Target, a DUF982 domain-containing protein from Rhizobiaceae: MPNAKWSEPVEIEFDNAGSRTVRGPFDALIYLHDMWPRRTGAKFVRASNACKGAVEGRVSLETAREDFLAAAAEARLTTH

Starting design, a minibinder of 89 residues: MSEAERLYRLAFELVKQGKLDEAINALKESAKKDSEFETYAKLNIFILEESKKGKTEEEIKEELKRRGLFAEEYWNDLEEAIELVKAAQ

In silico complex, binder last:
């Protein structure tokens, strides 16, 4: 089910595009796919795979959230 | 940072330097070290090889679709590799 949500959403700031609320791995995939500033990072690959896995029910929501935060840090994006 | 992650990052530094054959090898080694990198490595290797042949971005997209190697959700992820190759040349 693509609508599975984290108990605590991630607030993320994109340079020149403002803040976004990321409520779960499906939302995260949209931002990774469409707004990420650099897609050649290794943590980006891990987050993309983990969020896809979480949408498919193969990866825990917690793992996907942790990997998304690591990718944000790699991209130097501010999160709350 | 894992060795697979290091090799993956190294590949794109090599692309920036115009060292496309070395970049392809680093991507292959990254995928051998951790199968999690396999899909992105294969797609980027294909892009780099086609770019060496002078193929345009559109030609590369169409070939990936034809081979069934491309889902639309990966396209934005792959465009950066094409841009790096263009910038290095």
């Amino acid at each position: 089910m693509p609508n599975a949500k984290w108990s605590e959403p991630v607030e993320i700031e994109f340079d020149n595009a403002g803040s976004r609320t990321v409520r779960g791995p499906f939302d995260a995939l949209i931002y990774l796919h469409d707004m990420w500033p650099r897609r050649t990072g290794a943590k980006f690959v891990r987050a993309s795979n983990a969020c896809k896995g979480a949408v498919e029910g193969r990866v825990s929501l917690e793992t996907a959230r942790e990997d998304f935060l690591a990718a944000a840090a790699e991209a130097r994006l501010t999160t709350h | 940072m894992s060795e697979a992650e290091r090799l993956y990052r190294l590949a794109f530094e090599l692309v920036k330097q115009g060292k496309l054959d070395e970049a392809i090898n680093a991507l292959k080694e990254s995928a051998k070290k951790d199968s999690e990198f396999e899909t992105y490595a294969k797609l980027n290797i294909f892009i780099l090889e086609e770019s060496k042949k002078g193929k345009t971005e559109e030609e590369i997209k169409e070939e990936l679709k034809r081979r069934g190697l491309f889902a639309e959700e990966y396209w934005n992820d792959l465009e950066e590799a094409i841009e790096l190759v263009k910038a290095a040349q």

The site centres on a target helix that offers a nonpolar patch (Ala42, Phe44, Val45) among positive charges (Lys43, Arg46, Lys52). The preceding loop adds Arg38, Arg39 and Thr40, and the target's His33, Asp34 and Glu74 lie nearby. The binder meets this surface mainly with helices 1, 3 and 5.

All structures and outcomes here are computational predictions, untested by experiment. Each variant is compared with the parent, the best design up to that point.

## Variant 1: D77S

D77S, in helix 5, gives a large predicted loss. The parent's Asp77 lies against the target's Arg39 and Phe44 and forms a salt bridge with that arginine. Serine is shorter and neutral, but the variant cannot be placed reliably on the target, so the cause is uncertain.

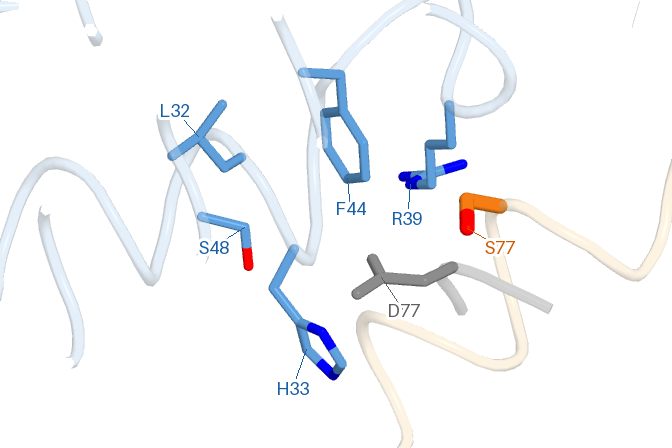
D77S laid onto the parent's pose, with the old side chain gray, the new one orange, and target residues including His33, Arg39 and Phe44 blue. Here and below, any dashes link polar atoms that lie close in one sampled model; the description keeps to bonds found in a majority of the models.

## Variant 2: E5D

With E5D in helix 1, the modelled interaction gets much weaker. Glu5 rests against the target's Ala42, Lys43 and Arg46, pairing with the lysine and arginine. Aspartate keeps the charge yet yields no dependable binding geometry, which suggests that reach matters here.

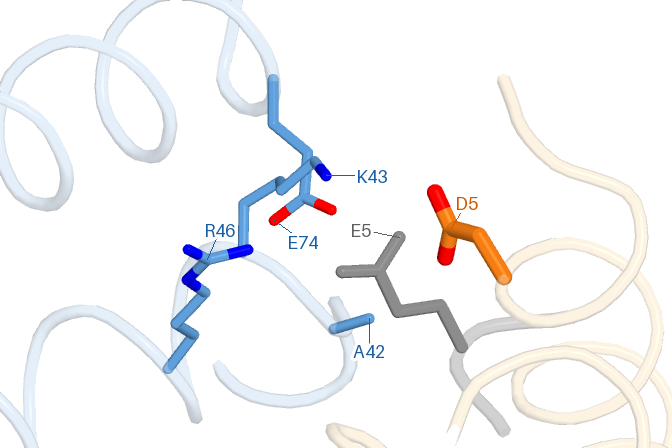
E5D beside the target's Ala42, Lys43 and Arg46.

## Variant 3: L43Y

The helix 3 swap L43Y sharply reduces predicted binding. The binder's Leu43 has no lasting contact with the target, so contacts do not explain why the complex becomes uncertain. The larger ring may disturb the binder's own packing.

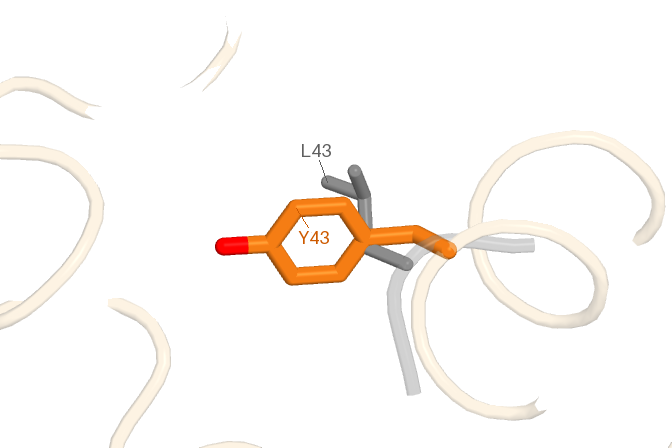
L43Y laid onto the parent's pose, with no target residue close enough to draw.

## Variant 4: E5Y

E5Y, in helix 1, brings a large predicted loss and leaves the binder's placement unresolved. Tyrosine cannot reproduce the salt bridges from Glu5 to the target's Lys43 and Arg46. Taken with E5D, this suggests a need for both length and negative charge.

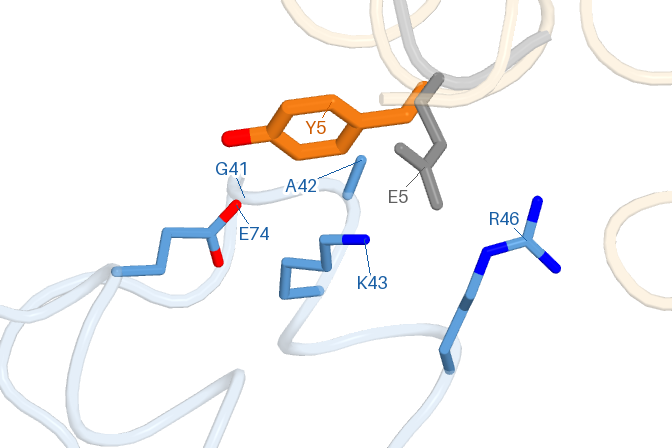
E5Y on the parent's pose, near the target's Ala42, Lys43 and Arg46.

## Variant 5: E73K

After E73K in helix 5, predicted binding is greatly reduced. Glu73 makes a backbone hydrogen bond to the target's His33, while the lysine variant finds no reliable position. Reversing a charge beside such a positive surface may cause repulsion.

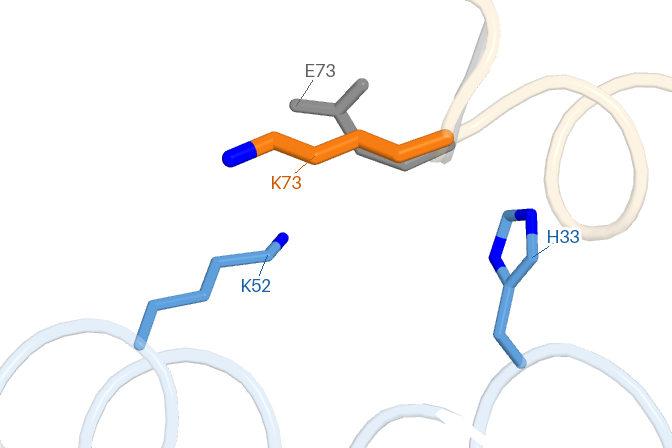
E73K on the parent's pose, with the target's His33 and Lys52.

## Variant 6: E73V

E73V, at the same position, also makes the modelled interaction much weaker, again without a trustworthy arrangement. Valine is neutral, so repulsion alone cannot explain both results. Losing the acid is the common factor and a plausible cause.

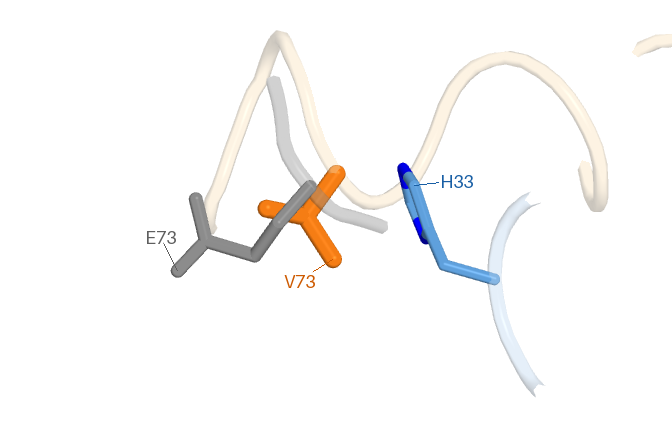
E73V on the parent's pose, next to the target's His33.

## Variant 7: Y40F

Y40F, in helix 3, causes a large predicted loss. Tyr40 sits against the target's Phe44, Val45 and Ser48 and hydrogen bonds to the serine. Removing only the hydroxyl leaves the docking uncertain, so that bond may matter in this parent.

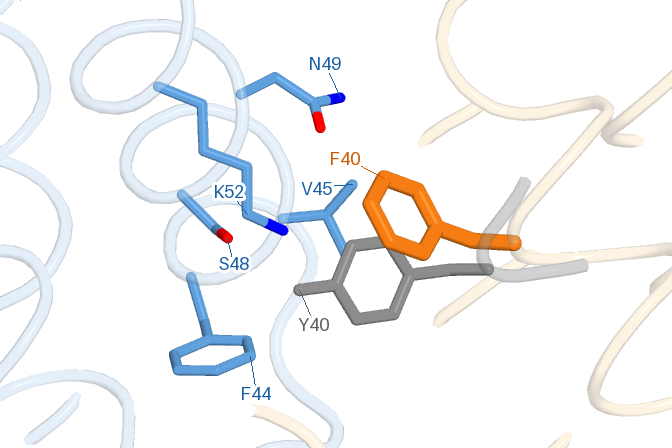
Y40F on the parent's pose, facing the target's Phe44, Val45 and Ser48.

## Variant 8: E36Q

With E36Q in helix 3, predicted binding is much reduced. Glu36 forms a salt bridge with the target's Arg46 and meets its Asn49 through packing and a backbone hydrogen bond. Glutamine is similar in shape, so the poorly defined complex probably reflects the missing charge.

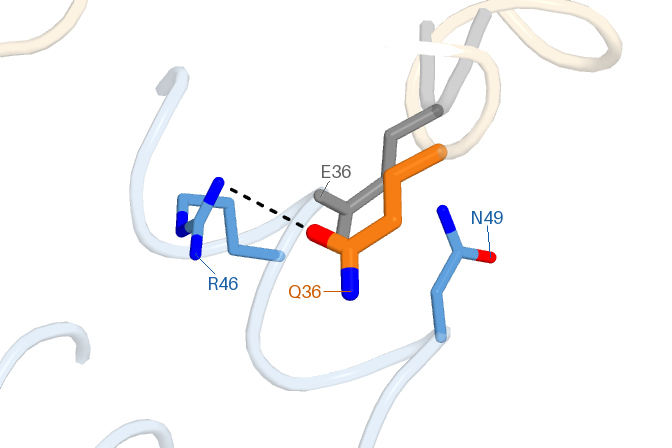
E36Q with the target's Arg46 and Asn49.

## Variant 9: R9N

R9N, in helix 1, gives a large predicted gain. The salt bridge from Arg9 to the target's Glu74 gives way to a hydrogen bond from Asn9 to the target backbone at Ala42. Elsewhere, the binder's Asn76 gains a backbone hydrogen bond to target Arg39, and its Tyr40 no longer rests on target Ser48. A short, neutral amide may suit this positive neighbourhood better than arginine. R9N is carried forward in the new parent.

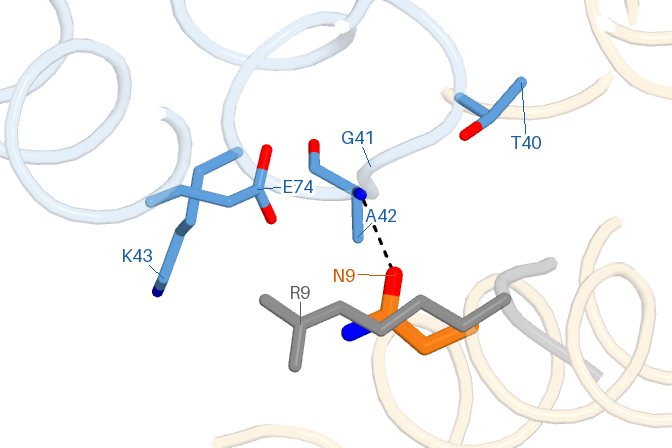
R9N among the target's Thr40, Gly41, Ala42, Lys43 and Glu74.

## Variant 10: D77A

The helix 5 swap D77A improves predicted binding. In this parent, Asp77 hydrogen bonds to the target's His33, touches its Phe44 and pairs with its Arg39. Ala77 keeps only packing against Arg39, and the backbone bond from the binder's Asn76 to that arginine also goes.

The contacts do not explain the gain. Alanine favors helices more than aspartate or serine does, which could account for both swaps here, although D77S was made in a different parent. The parent now carries R9N and D77A.

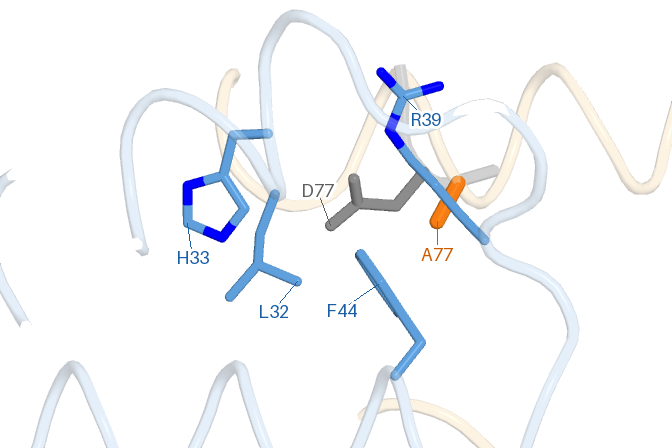
D77A beside the target's His33, Arg39 and Phe44.

## Variant 11: F37E

F37E, in helix 3, makes the modelled interaction far weaker. Phe37 covers the target's Ala42, Val45 and Arg46, whereas the glutamate variant has no well-defined fit. Burying a charge against the nonpolar patch probably outweighs any attraction to the arginine.

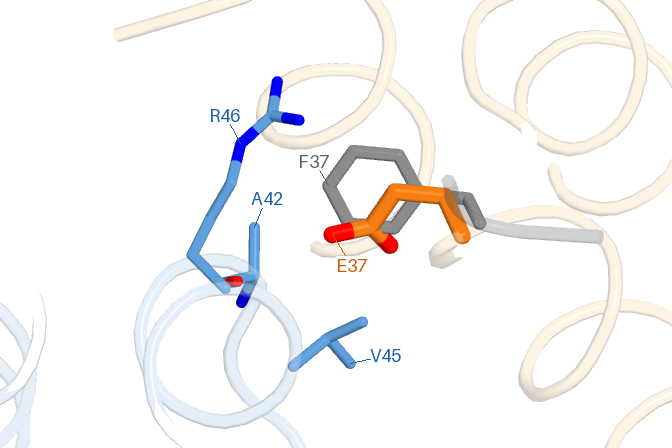
F37E on the parent's pose, with the target's Ala42, Val45 and Arg46.

## Variant 12: E80D

After E80D in helix 5, predicted binding is essentially unchanged. Like Glu80, Asp80 lies against the target's Arg39, pairs with its charge and hydrogen bonds to its backbone. Contact with target Arg38 is lost, apparently at little cost. The parent keeps Glu80.

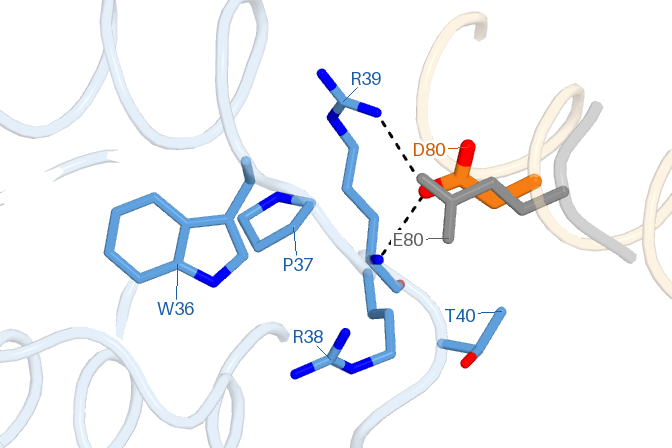
E80D along the target loop from Trp36 to Thr40.

## Variant 13: N9I

N9I, in helix 1, results in a predicted loss. Isoleucine still touches the target's Ala42, but its side chain cannot hydrogen bond to the backbone as Asn9 does. This suggests that asparagine contributes something beyond the removal of arginine.

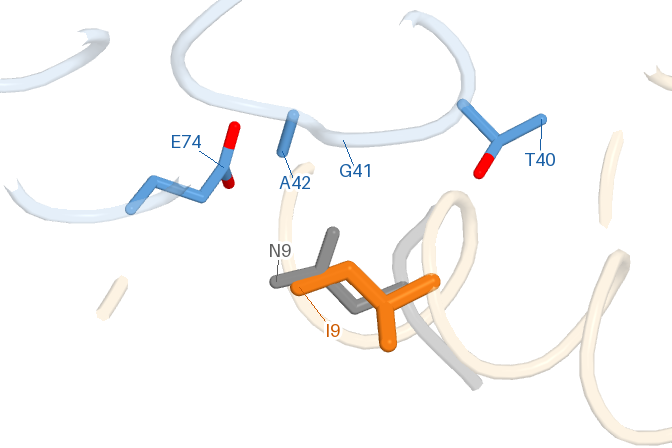
N9I near the target's Thr40, Gly41, Ala42 and Glu74.

## Variant 14: F37I

With F37I in helix 3, the modelled interaction gets weaker. Ile37 only grazes the target's Val45 and Arg46 and misses its Ala42, all of which the ring covered. Binder residues Ser2, Glu36 and Tyr40 also lose, respectively, a hydrogen bond to target Arg46 and packing against target Asn49 and Phe44. Being nonpolar seems insufficient without the ring's bulk.

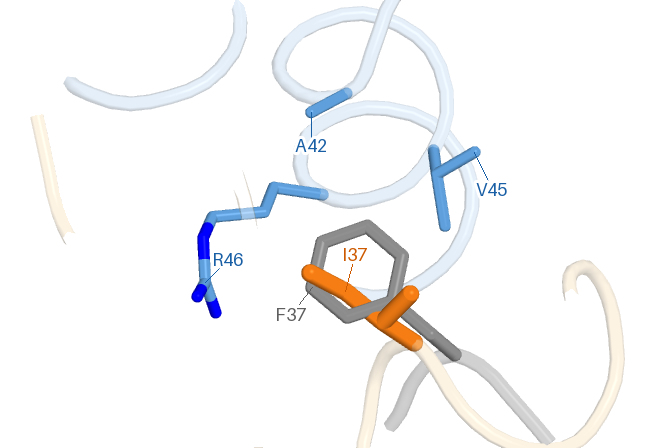
F37I facing the target's Ala42, Val45 and Arg46.

## Variant 15: D34Y

D34Y, in the loop before helix 3, greatly reduces predicted binding. The binder's Asp34 forms a salt bridge with the target's Arg46, while tyrosine makes no persistent contact. The hydrogen bond from the binder's Ser2 to that arginine disappears too, so the aspartate may help hold it in position.

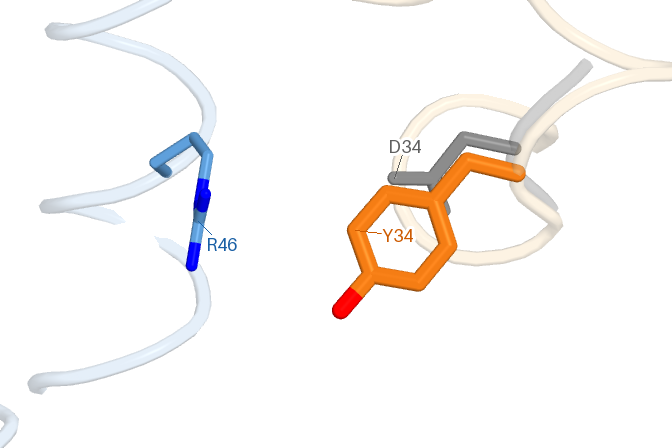
D34Y next to the target's Arg46.

## Variant 16: F12H

The helix 1 swap F12H gives a predicted loss. Histidine retains the contact Phe12 has with the target's Thr40 and adds a hydrogen bond to its backbone. However, the binder's Tyr40 and Glu80 lose packing against target Phe44 and Arg38, respectively, and its Asn76 loses a hydrogen bond to the backbone of target His33. The new bond may come at the price of a poorer overall fit.

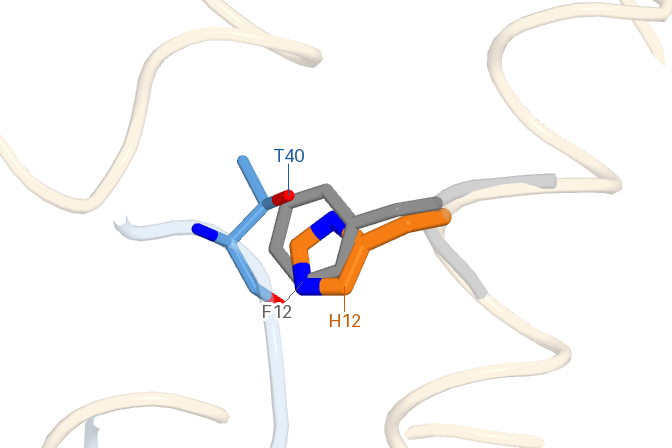
F12H beside the target's Thr40.

## Variant 17: Y74A

Y74A, in helix 5, leaves the modelled interaction much weaker. Tyr74 only brushes the target's Lys52, and alanine has no stable contact, but the binder's Glu73 also loses the salt bridge it makes to Lys52 in this parent. The ring may support that pairing or the binder's fold.

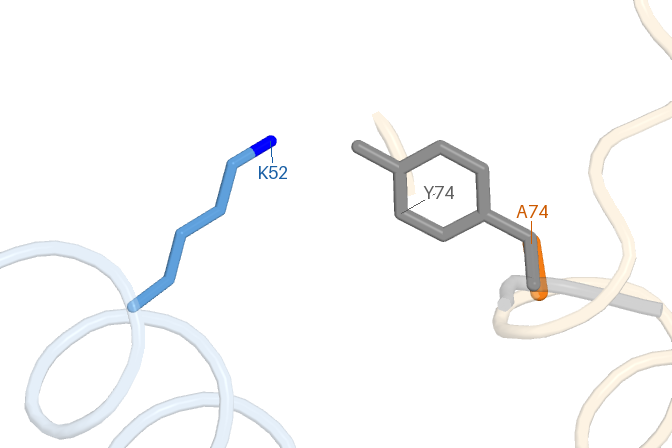
Y74A with the target's Lys52.

## The final design

The best design of the series carries R9N and D77A. Its interface is confidently modelled, with a large predicted gain over the start.

Final sequence: MSEAERLYNLAFELVKQGKLDEAINALKESAKKDSEFETYAKLNIFILEESKKGKTEEEIKEELKRRGLFAEEYWNALEEAIELVKAAQ

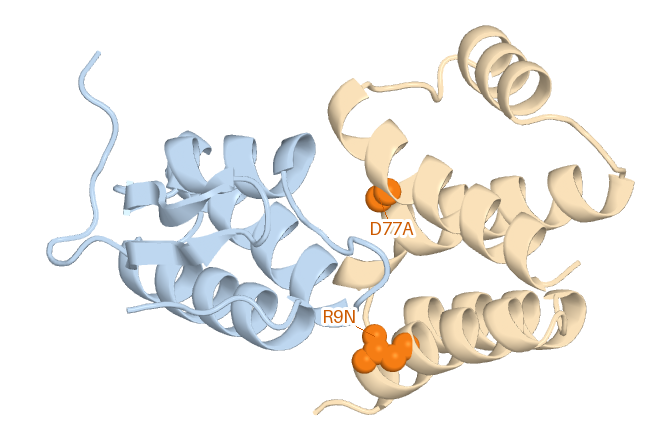
The whole final complex, with the target pale blue, the binder pale orange, and the R9N and D77A side chains as orange spheres.

## What the target wants

The predictions favor a nonpolar centre bordered by acids. On the binder, Tyr8, Phe37 and Tyr40 cover the target's Ala42, Phe44 and Val45, while Phe12 meets target Thr40. The binder's Glu5, Asp34 and Glu36 surround target Arg46, with Glu5 also reaching target Lys43. Its Glu73 pairs with target Lys52, and either acid at position 80 serves target Arg39.

Among the residues tried, the preferred ones are asparagine at binder position 9, where it bonds to the target backbone, and alanine at 77. Both replace a salt bridge, so a charge pair is not always worth keeping.

The predictions argue against shortening the binder's Glu5, removing its acids at 5, 34, 36 or 73, replacing Phe12 or Phe37, or placing serine at 77. They also favor keeping its Tyr40 hydroxyl, tested only in the starting design, and its Leu43 and Tyr74, which matter despite having little or no direct contact with the target.